User: The target is a DUF4352 domain-containing protein from Microbacterium keratanolyticum: MTAQTWLRRAAPWAGAAVLLVAAWGVGVATPPEYAIEPAHVVTAQIGEEAGGRNIVATVTDVRAARGASTPTWQAPGTWLVVDLDAAAVVSSAAGLRGVTLQIGDLTFRASERMESFFGQRLVAGVPRSGSVAFELPEGALTGTAVLSFSTGSDTRGDSVIQVPIDLDALPVAADAELLPNGWSAR

The starting design is a 67-residue minibinder: QPKKKYYQYDSDGEFWEYDEDDYDYFYDNIFPDYYDYDYDNFDDYRNSPYYRRRKRFYREHFRLVPQ

Backbone model:
């Protein structure tokens, strides 16, 4: 908790009163703040459903390849393609925006080069399916990676679904075709 | 307190580095425009108003990583 954050964000009309109450409240009987500050992390294995604050998702497959493709697009490179099911928990406005892959000290964002599940809106209670893809530097597919999903829709207490991936265990195919999006009502 | 760094190859094959603040701004203000367009193929995407705005933002806020 930071009184400084509230001061910088609060409009002048409310700042003084809020600060006085917050300062007194914080000093008297506050629960351990470390239990409140960490992101709400939900860890799951491949095949295991994970329910975060805004998203419910299941990673159904992780595929490494020297190329990625859709029916209308292809590119060579170093690719990790992730197949998943996802739904919104509460609001249909939730989207798959916070899709990242951490390898060592580097964090990669899902590719925007092709039609994919990345950035698609989710429907509350109605699972959709598809793939996201990561374009990576040559030689990056080694060690353990952490795949993360979030919406970024709640600036305080965002939940993050995390899936560890043993990159050393993945066979590397010549190509990985992304699954079509199952978002369409048709 | 080092800021978390993010990396992405763009569709031109350039490798970009950016921090969490720039990532959050991009995600809230630039990326939503992606939804406004249909892309039939890679050339449609690269020629889109979204891609032009995205690339301008990258040049103005992100660091091009040397090969």
């Amino acid at each position: 908790m930071t009184a400084q954050t509230w001061l910088r964000r609060a409009a002048p009309w409310a700042g003084a009163a809020v600060l006085l109450v917050a300062a007194w409240g914080v000093g008297v009987a506050t629960p351990p703040e470390y239990a409140i500050e960490p992101a709400h992390v939900v860890t799951a294995q491949i095949g295991e459903e994970a329910g975060g604050r805004n998203i419910v998702a299941t990673v159904t497959d992780v595929r490494a390849a020297r190329g990625a493709s859709t029916p209308t697009w292809q590119a060579p490179g170093t690719w990790l393609v992730v197949d998943l099911d996802a739904a919104a928990v509460v609001s249909s406005a939730a989207g798959l925006r916070g899709v990242t892959l951490q390898i060592g000290d580097l964090t990669f964002r899902a590719s925007e080069r092709m039609e994919s599940f990345f950035g698609q809106r989710l429907v509350a209670g109605v699972p959709r399916s598809g793939s996201v893809a990561f374009e990576l530097p040559e030689g990056a597919l080694t060690g353990t990676a952490v795949l993360s999903f979030s919406t970024g829709s709640d600036t305080r207490g965002d939940s993050v679904i995390q899936v560890p991936i043993d990159l050393d265990a993945l066979p590397v195919a010549a190509d990985a075709e992304l699954l079509p999006n199952g978002w369409s009502a048709r | 307190q080092p800021k978390k760094k993010y990396y992405q190859y763009d569709s031109d094959g350039e490798f970009w580095e950016y921090d969490e603040d720039d990532y959050d701004y991009f995600y809230d203000n630039i990326f939503p425009d992606y939804y406004d367009y249909d892309y039939d193929n890679f050339d449609d995407y690269r020629n889109s108003p979204y891609y032009r705005r995205r690339k301008r933002f990258y040049r103005e806020h992100f660091r091009l990583v040397p090969q």

Where do they meet?

Model: The binder's first strand pairs with a target strand, its Tyr7 making backbone hydrogen bonds with target Thr107 and Arg109. Binder Tyr9 and Phe15 cover a patch around target Phe108 and Pro137, while the helices reach target Arg97, Arg109 and Glu112. All structures and binding outcomes here come from computed models, not measurements.

User: The first trial is S11L. In which direction does it push binding?

Model: Nowhere; predicted binding stays about level. Binder Ser11, in a loop, only grazes target Arg113. Leucine rests against that arginine and hydrogen-bonds to it through its backbone, and the pose shifts. The added contact brings no clear benefit, so the starting sequence remains the working design.

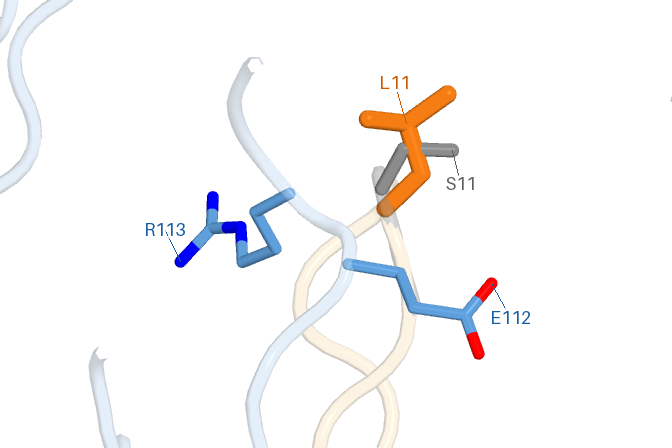
S11L near target Glu112 and Arg113, with the old binder laid onto the new pose, the old side chain gray, the new one orange and target residues blue. Here and below, any dashes link polar atoms that lie close in one sampled model; a bond that most other predictions lack is treated as absent in the text.

User: Does S11A+Y45H outperform the working design?

Model: Yes, it is predicted to, and both changes are kept. Binder Ala11 settles against target Arg113, while loop residue 45 trades a faint contact with target Glu112 for one with Arg113. The pose shifts, bringing binder Tyr39 onto target Met114 and Glu115 and taking binder Phe42 off Arg113. The new fit may outweigh binder Asp40 approaching the similarly charged Glu115, but neither change can be credited alone.

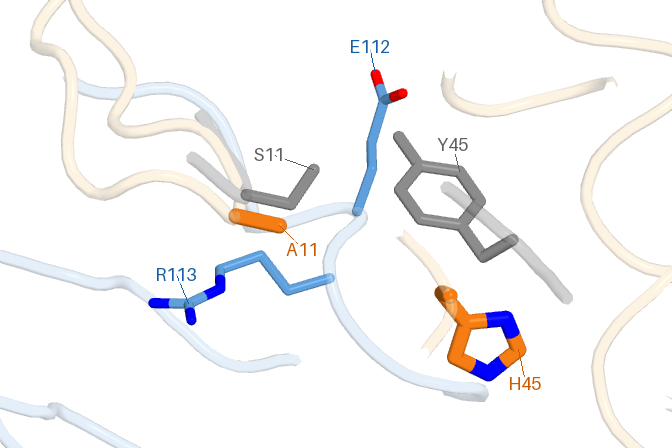
S11A and Y45H with target Glu112 and Arg113.

User: Would F42Y make the binder better?

Model: Probably, yes; predicted binding improves, and the change is carried forward. It adds a hydroxyl to a binder loop residue, but neither ring keeps a steady contact with the target, so the contacts don't explain the gain.

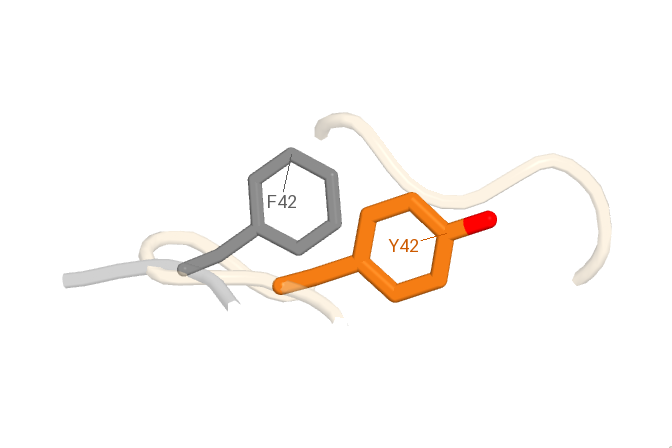
F42Y, with no target residue close enough to draw.

User: Should I worry about what D10S+F26W does to binding?

Model: Yes, binding is predicted to worsen, so the pair is dropped. Before and after, binder position 10 in the first strand only skims target Arg113 and Glu135, and position 26 in the first helix skims target Glu112. Binder His45 gains a hydrogen bond to the target backbone while Tyr39 loses one, so the harm may be indirect.

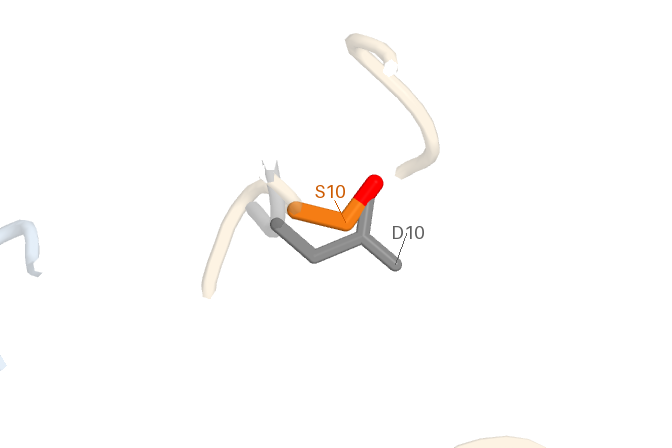
D10S, with no target residue near enough to show.

User: Which way does Y18W+R54Y move binding?

Model: Sharply downward in the prediction, and neither change stays. Binder Tyr18, in the second strand, lies against target Arg109, and binder Arg54, in the second helix, forms a salt bridge with target Glu112. The variant cannot be placed reliably. The bulky new rings may fit poorly, but there are no trustworthy contacts to confirm that.

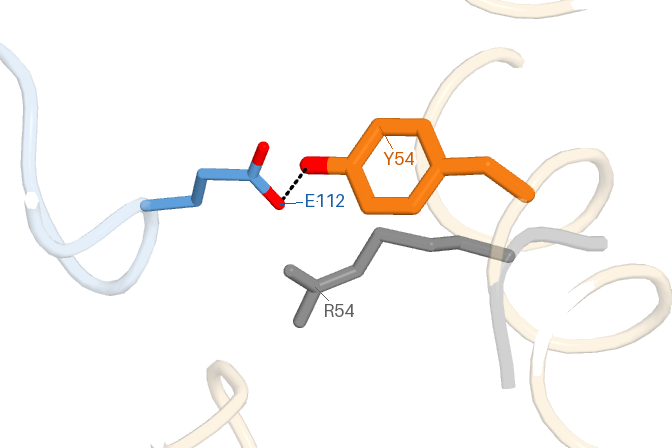
R54Y with target Glu112.

User: Does D10Q bind better than the working design?

Model: No, it is predicted to underperform, so Asp10 stays. Glutamine has the same marginal contact with target Arg113 and Glu135. Binder Phe15 gains contact with target Pro137, but binder Tyr39 loses its packing and hydrogen bond with target Met114. Both variants lacking Asp10 lose that bond, hinting that its charge or shape helps position the binder.

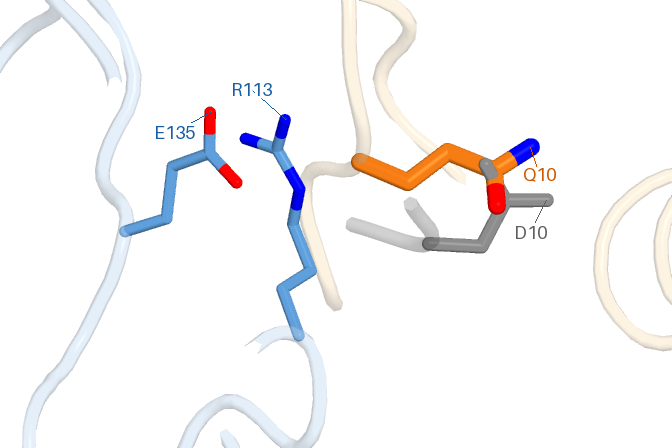
D10Q with target Arg113 and Glu135.

User: Would Y27Q improve the binder?

Model: Probably, yes; modelled binding is better, and this becomes the working design. Binder Tyr27, in the first helix, leans on target Arg97 and hydrogen-bonds to it. In a shifted pose, Gln27 bonds to the backbone of Arg97, engages that residue through its own backbone, bonds to target Arg109 and touches target Ser153. A flexible amide that both donates and accepts hydrogen bonds plausibly suits this polar spot. Binder Lys5 also extends the strand pairing at target Thr107, although binder Asp24 loses its bond to Ser153.

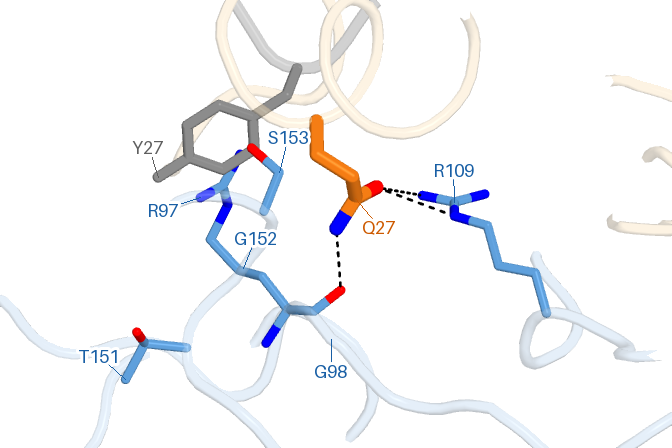
Y27Q with target Arg97, Gly98, Arg109 and Ser153.

User: Is F15Y+D40N any cause for concern?

Model: Yes, predicted binding is far worse, and the pair is discarded. Binder Phe15, in the second strand, covers target Phe108 and Pro137, whereas tyrosine scarcely reaches Phe108. In a binder loop, Asn40 removes the negative charge near target Glu115 and grazes target Gln120. The pose shifts, and binder Tyr9 leaves target Leu136. A hydroxyl may be unwelcome on this nonpolar patch, though its effect isn't isolated.

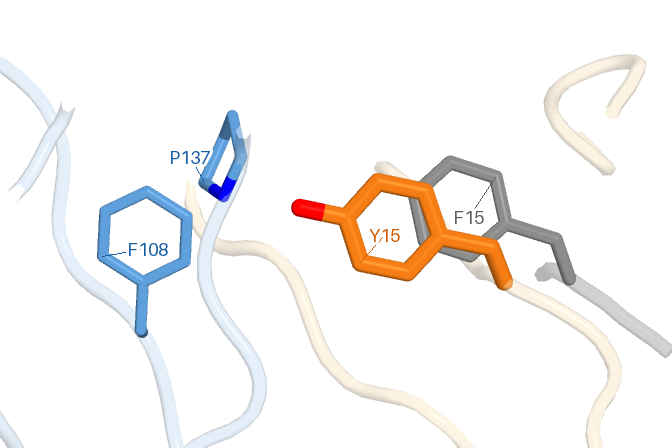
F15Y with target Phe108 and Pro137.

User: Where does F15W+D28N send binding?

Model: Far downward, by prediction, so the working design stands. Binder Phe15 sits on target Phe108 and Pro137, and Asp28 in the binder's first helix hydrogen-bonds to target Ser153. With both replaced, no dependable pose emerges. Both larger rings at position 15 accompany large losses, suggesting a snug fit, but each comes with a second change.

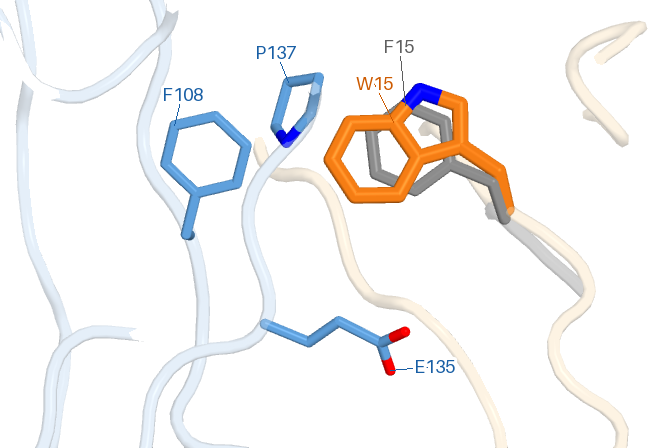
F15W with target Phe108, Glu135 and Pro137.

User: Does K4G+F31Y beat the working design?

Model: No, it is predicted to fall far short and is set aside. Binder Lys4, just before the first strand, rests on target Thr107, a contact glycine loses. Binder loop residue Phe31 nestles among target Arg97, Arg109 and Phe118, with its backbone bonded to Arg97. In the shifted pose, Tyr31 merely brushes target Glu112. Either loss could matter.

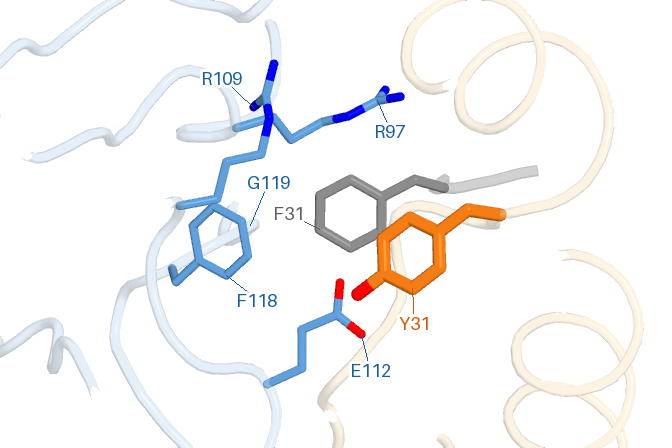
F31Y with target Arg97, Arg109, Glu112 and Phe118.

User: Would F31L make a better binder?

Model: Probably not; the prediction looks far worse, so Phe31 stays. Leucine still touches target Arg97 but loses the backbone hydrogen bond and the packing against target Arg109 and Phe118. Binder Lys5 also unpairs from target Thr107. Being hydrophobic seems insufficient here, perhaps because a flat aromatic face suits arginine and phenylalanine neighbours better than a branched chain does.

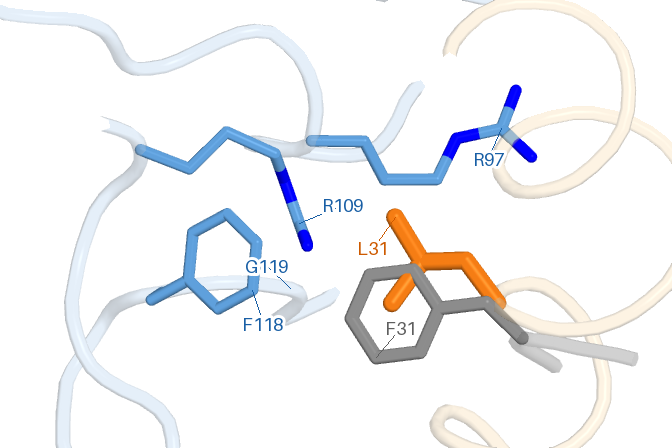
F31L with target Arg97, Arg109, Phe118 and Gly119.

User: Should I be concerned about binding with Q8K+D36N?

Model: Yes, it is expected to worsen greatly, and neither change is kept. Gln8, in the binder's first strand, hydrogen-bonds to target Arg109, Glu112 and the backbone of Ala110, while binder loop residue Asp36 hardly meets target Gln120. The variant has no reliable placement. Lysine's side chain cannot accept hydrogen bonds and would bring positive charge beside Arg109, a plausible but unproven cause.

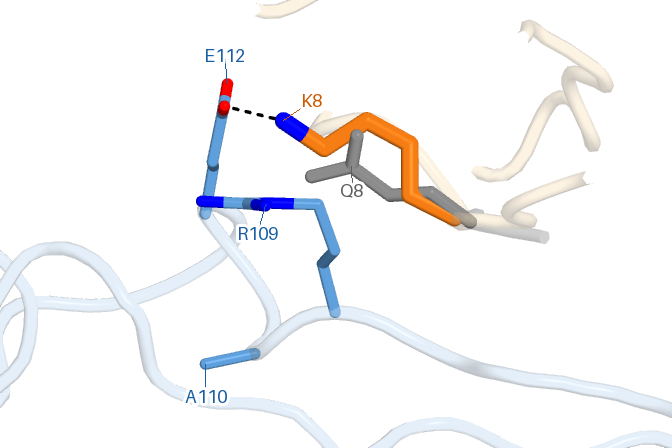
Q8K with target Arg109, Ala110 and Glu112.

User: In which direction does F26Y+R54Q take binding?

Model: Upward, in the prediction, and both changes join the working design. Binder Tyr26 lies against target Arg109 as phenylalanine does, and binder Gln54 replaces the salt bridge to target Glu112 with a neutral hydrogen bond. Binder Tyr35 and Tyr37 gain contacts with target Gln120, and Tyr37 bonds to the backbone of target Ser116. The gain may come from this better-seated loop, though the two changes' roles can't be separated.

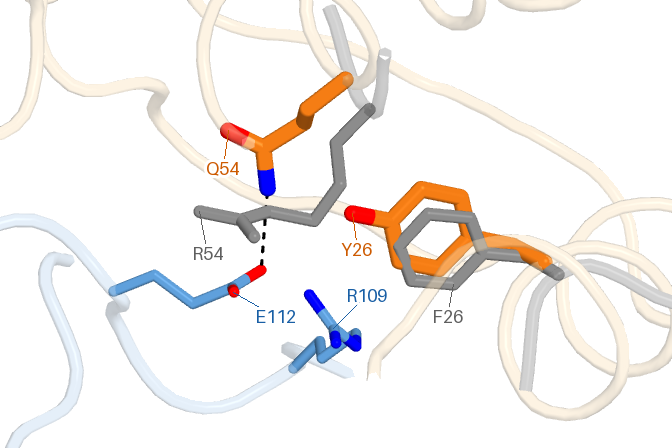
F26Y and R54Q with target Arg109 and Glu112.

User: Does A11V+P32N outdo that design?

Model: No, its computed binding is weaker, so it is dropped. Binder Ala11 now only grazes target Arg113, as does valine. Binder loop residue Pro32 bonds through its backbone to target Arg97, whereas asparagine barely reaches it. The pose shifts, and binder Phe31 loses its own bond to Arg97. Proline's rigidity may hold this loop in shape, though valine could contribute to the loss.

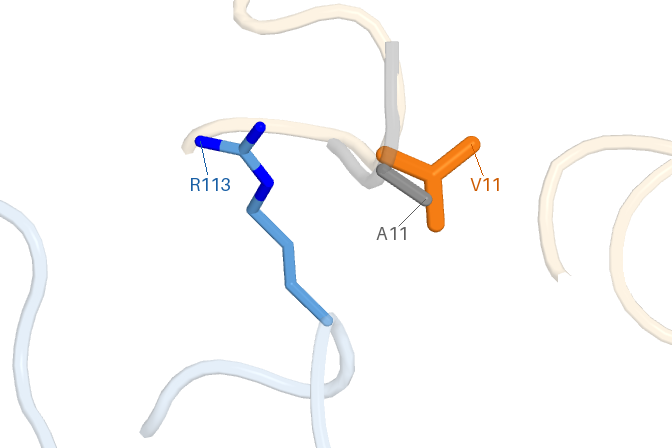
A11V with target Arg113.

User: Would Q27Y+Y58D help?

Model: Probably not; predicted binding is far worse, and the pair is rejected. Binder Tyr27 bonds to the backbones of target Arg97 and Gly98 but lacks glutamine's bond to target Arg109. In the binder's second helix, Asp58 loses tyrosine's faint contacts with target Arg109 and Glu112. The pose shifts, costing binder Phe15 and Phe31 some contacts. This fits the earlier preference for Gln27, but Asp58 may share the blame.

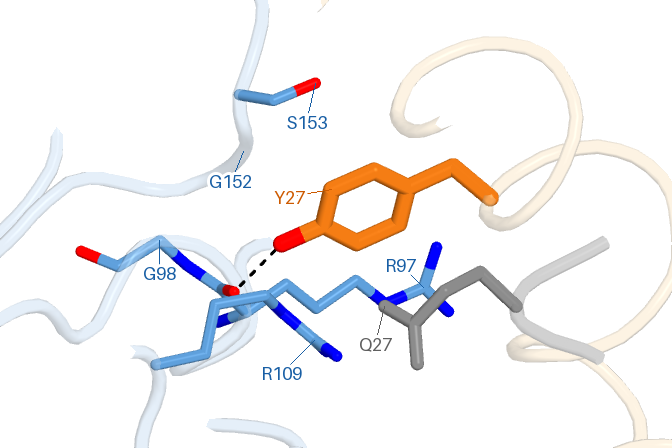
Q27Y with target Arg97, Gly98, Arg109 and Gly152.

User: Need I worry about F31Y on its own?

Model: Yes, binding is predicted to weaken, so Phe31 remains. Tyrosine keeps the packing against target Arg97, Glu112 and Phe118 but loses target Gly119 and the backbone bond to Arg97. Binder Tyr35 and Tyr50 also lose packing, against Gly119 and Glu112 respectively. Even one added hydroxyl seems to disturb the fit.

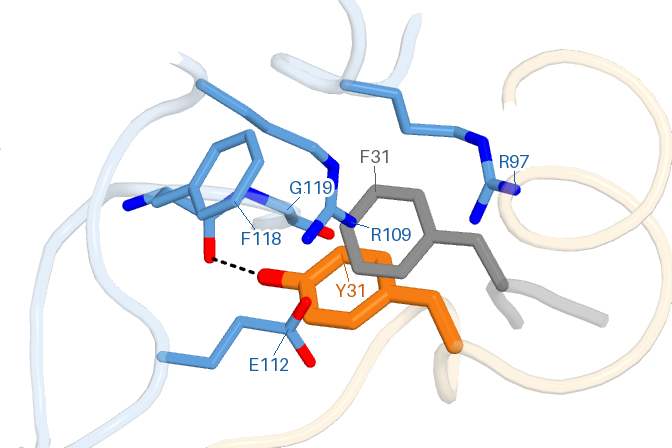
F31Y with target Arg97, Glu112, Phe118 and Gly119.

User: Which way does Y9F push binding?

Model: Neither way; the prediction is about the same, and Tyr9 stays. Either ring, on the binder's first strand, lies against target Glu135, Leu136 and Pro137, so the hydroxyl appears dispensable.

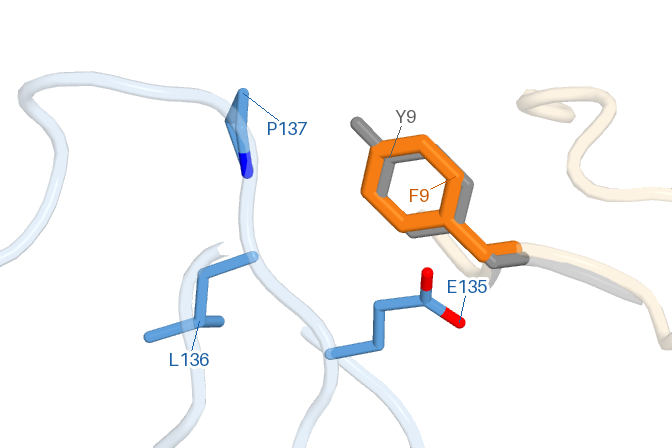
Y9F with target Glu135, Leu136 and Pro137.

User: Which design comes out best overall?

Model: The one carrying S11A+F26Y+Y27Q+F42Y+Y45H+R54Q, which has a confidently modelled interface and is predicted to bind far better than the start: QPKKKYYQYDADGEFWEYDEDDYDYYQDNIFPDYYDYDYDNYDDHRNSPYYRRQKRFYREHFRLVPQ

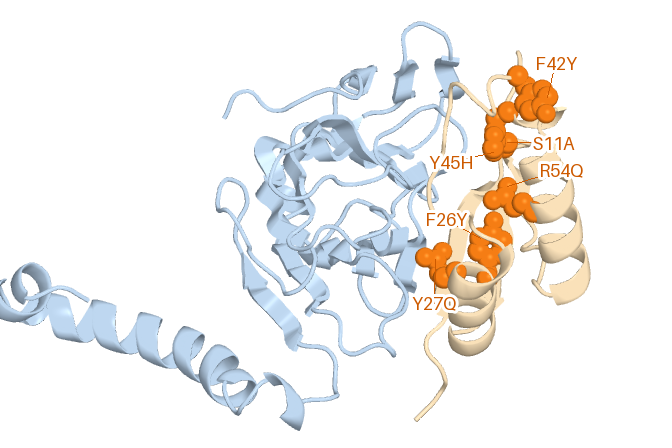
The whole final complex, with the target pale blue, the binder pale orange and side chains that differ from the start as orange spheres.

User: What does this target want from a binder?

Model: The predictions favor a strand paired with target Thr107 and Arg109 through the backbones of binder Lys5 and Tyr7. Beside it, aromatic rings cover the patch around target Phe108 and Pro137, with tyrosine or phenylalanine at binder position 9 and phenylalanine at 15.

They also favor neutral hydrogen-bonding partners for the target's charged Arg97, Arg109 and Glu112: glutamine at binder positions 8, 27 and 54, with the cleanest evidence at 27. In the binder's long loop, Phe31 fits among target Arg97, Glu112, Phe118 and Gly119, Pro32 offers its backbone to Arg97, and Tyr35 and Tyr37 line the target loop around Gln120.

They argue most directly against leucine or tyrosine at binder position 31 and glutamine at 10. Larger rings at 15, lysine at 8 and loss of Pro32 also look risky, though that evidence comes only from paired changes.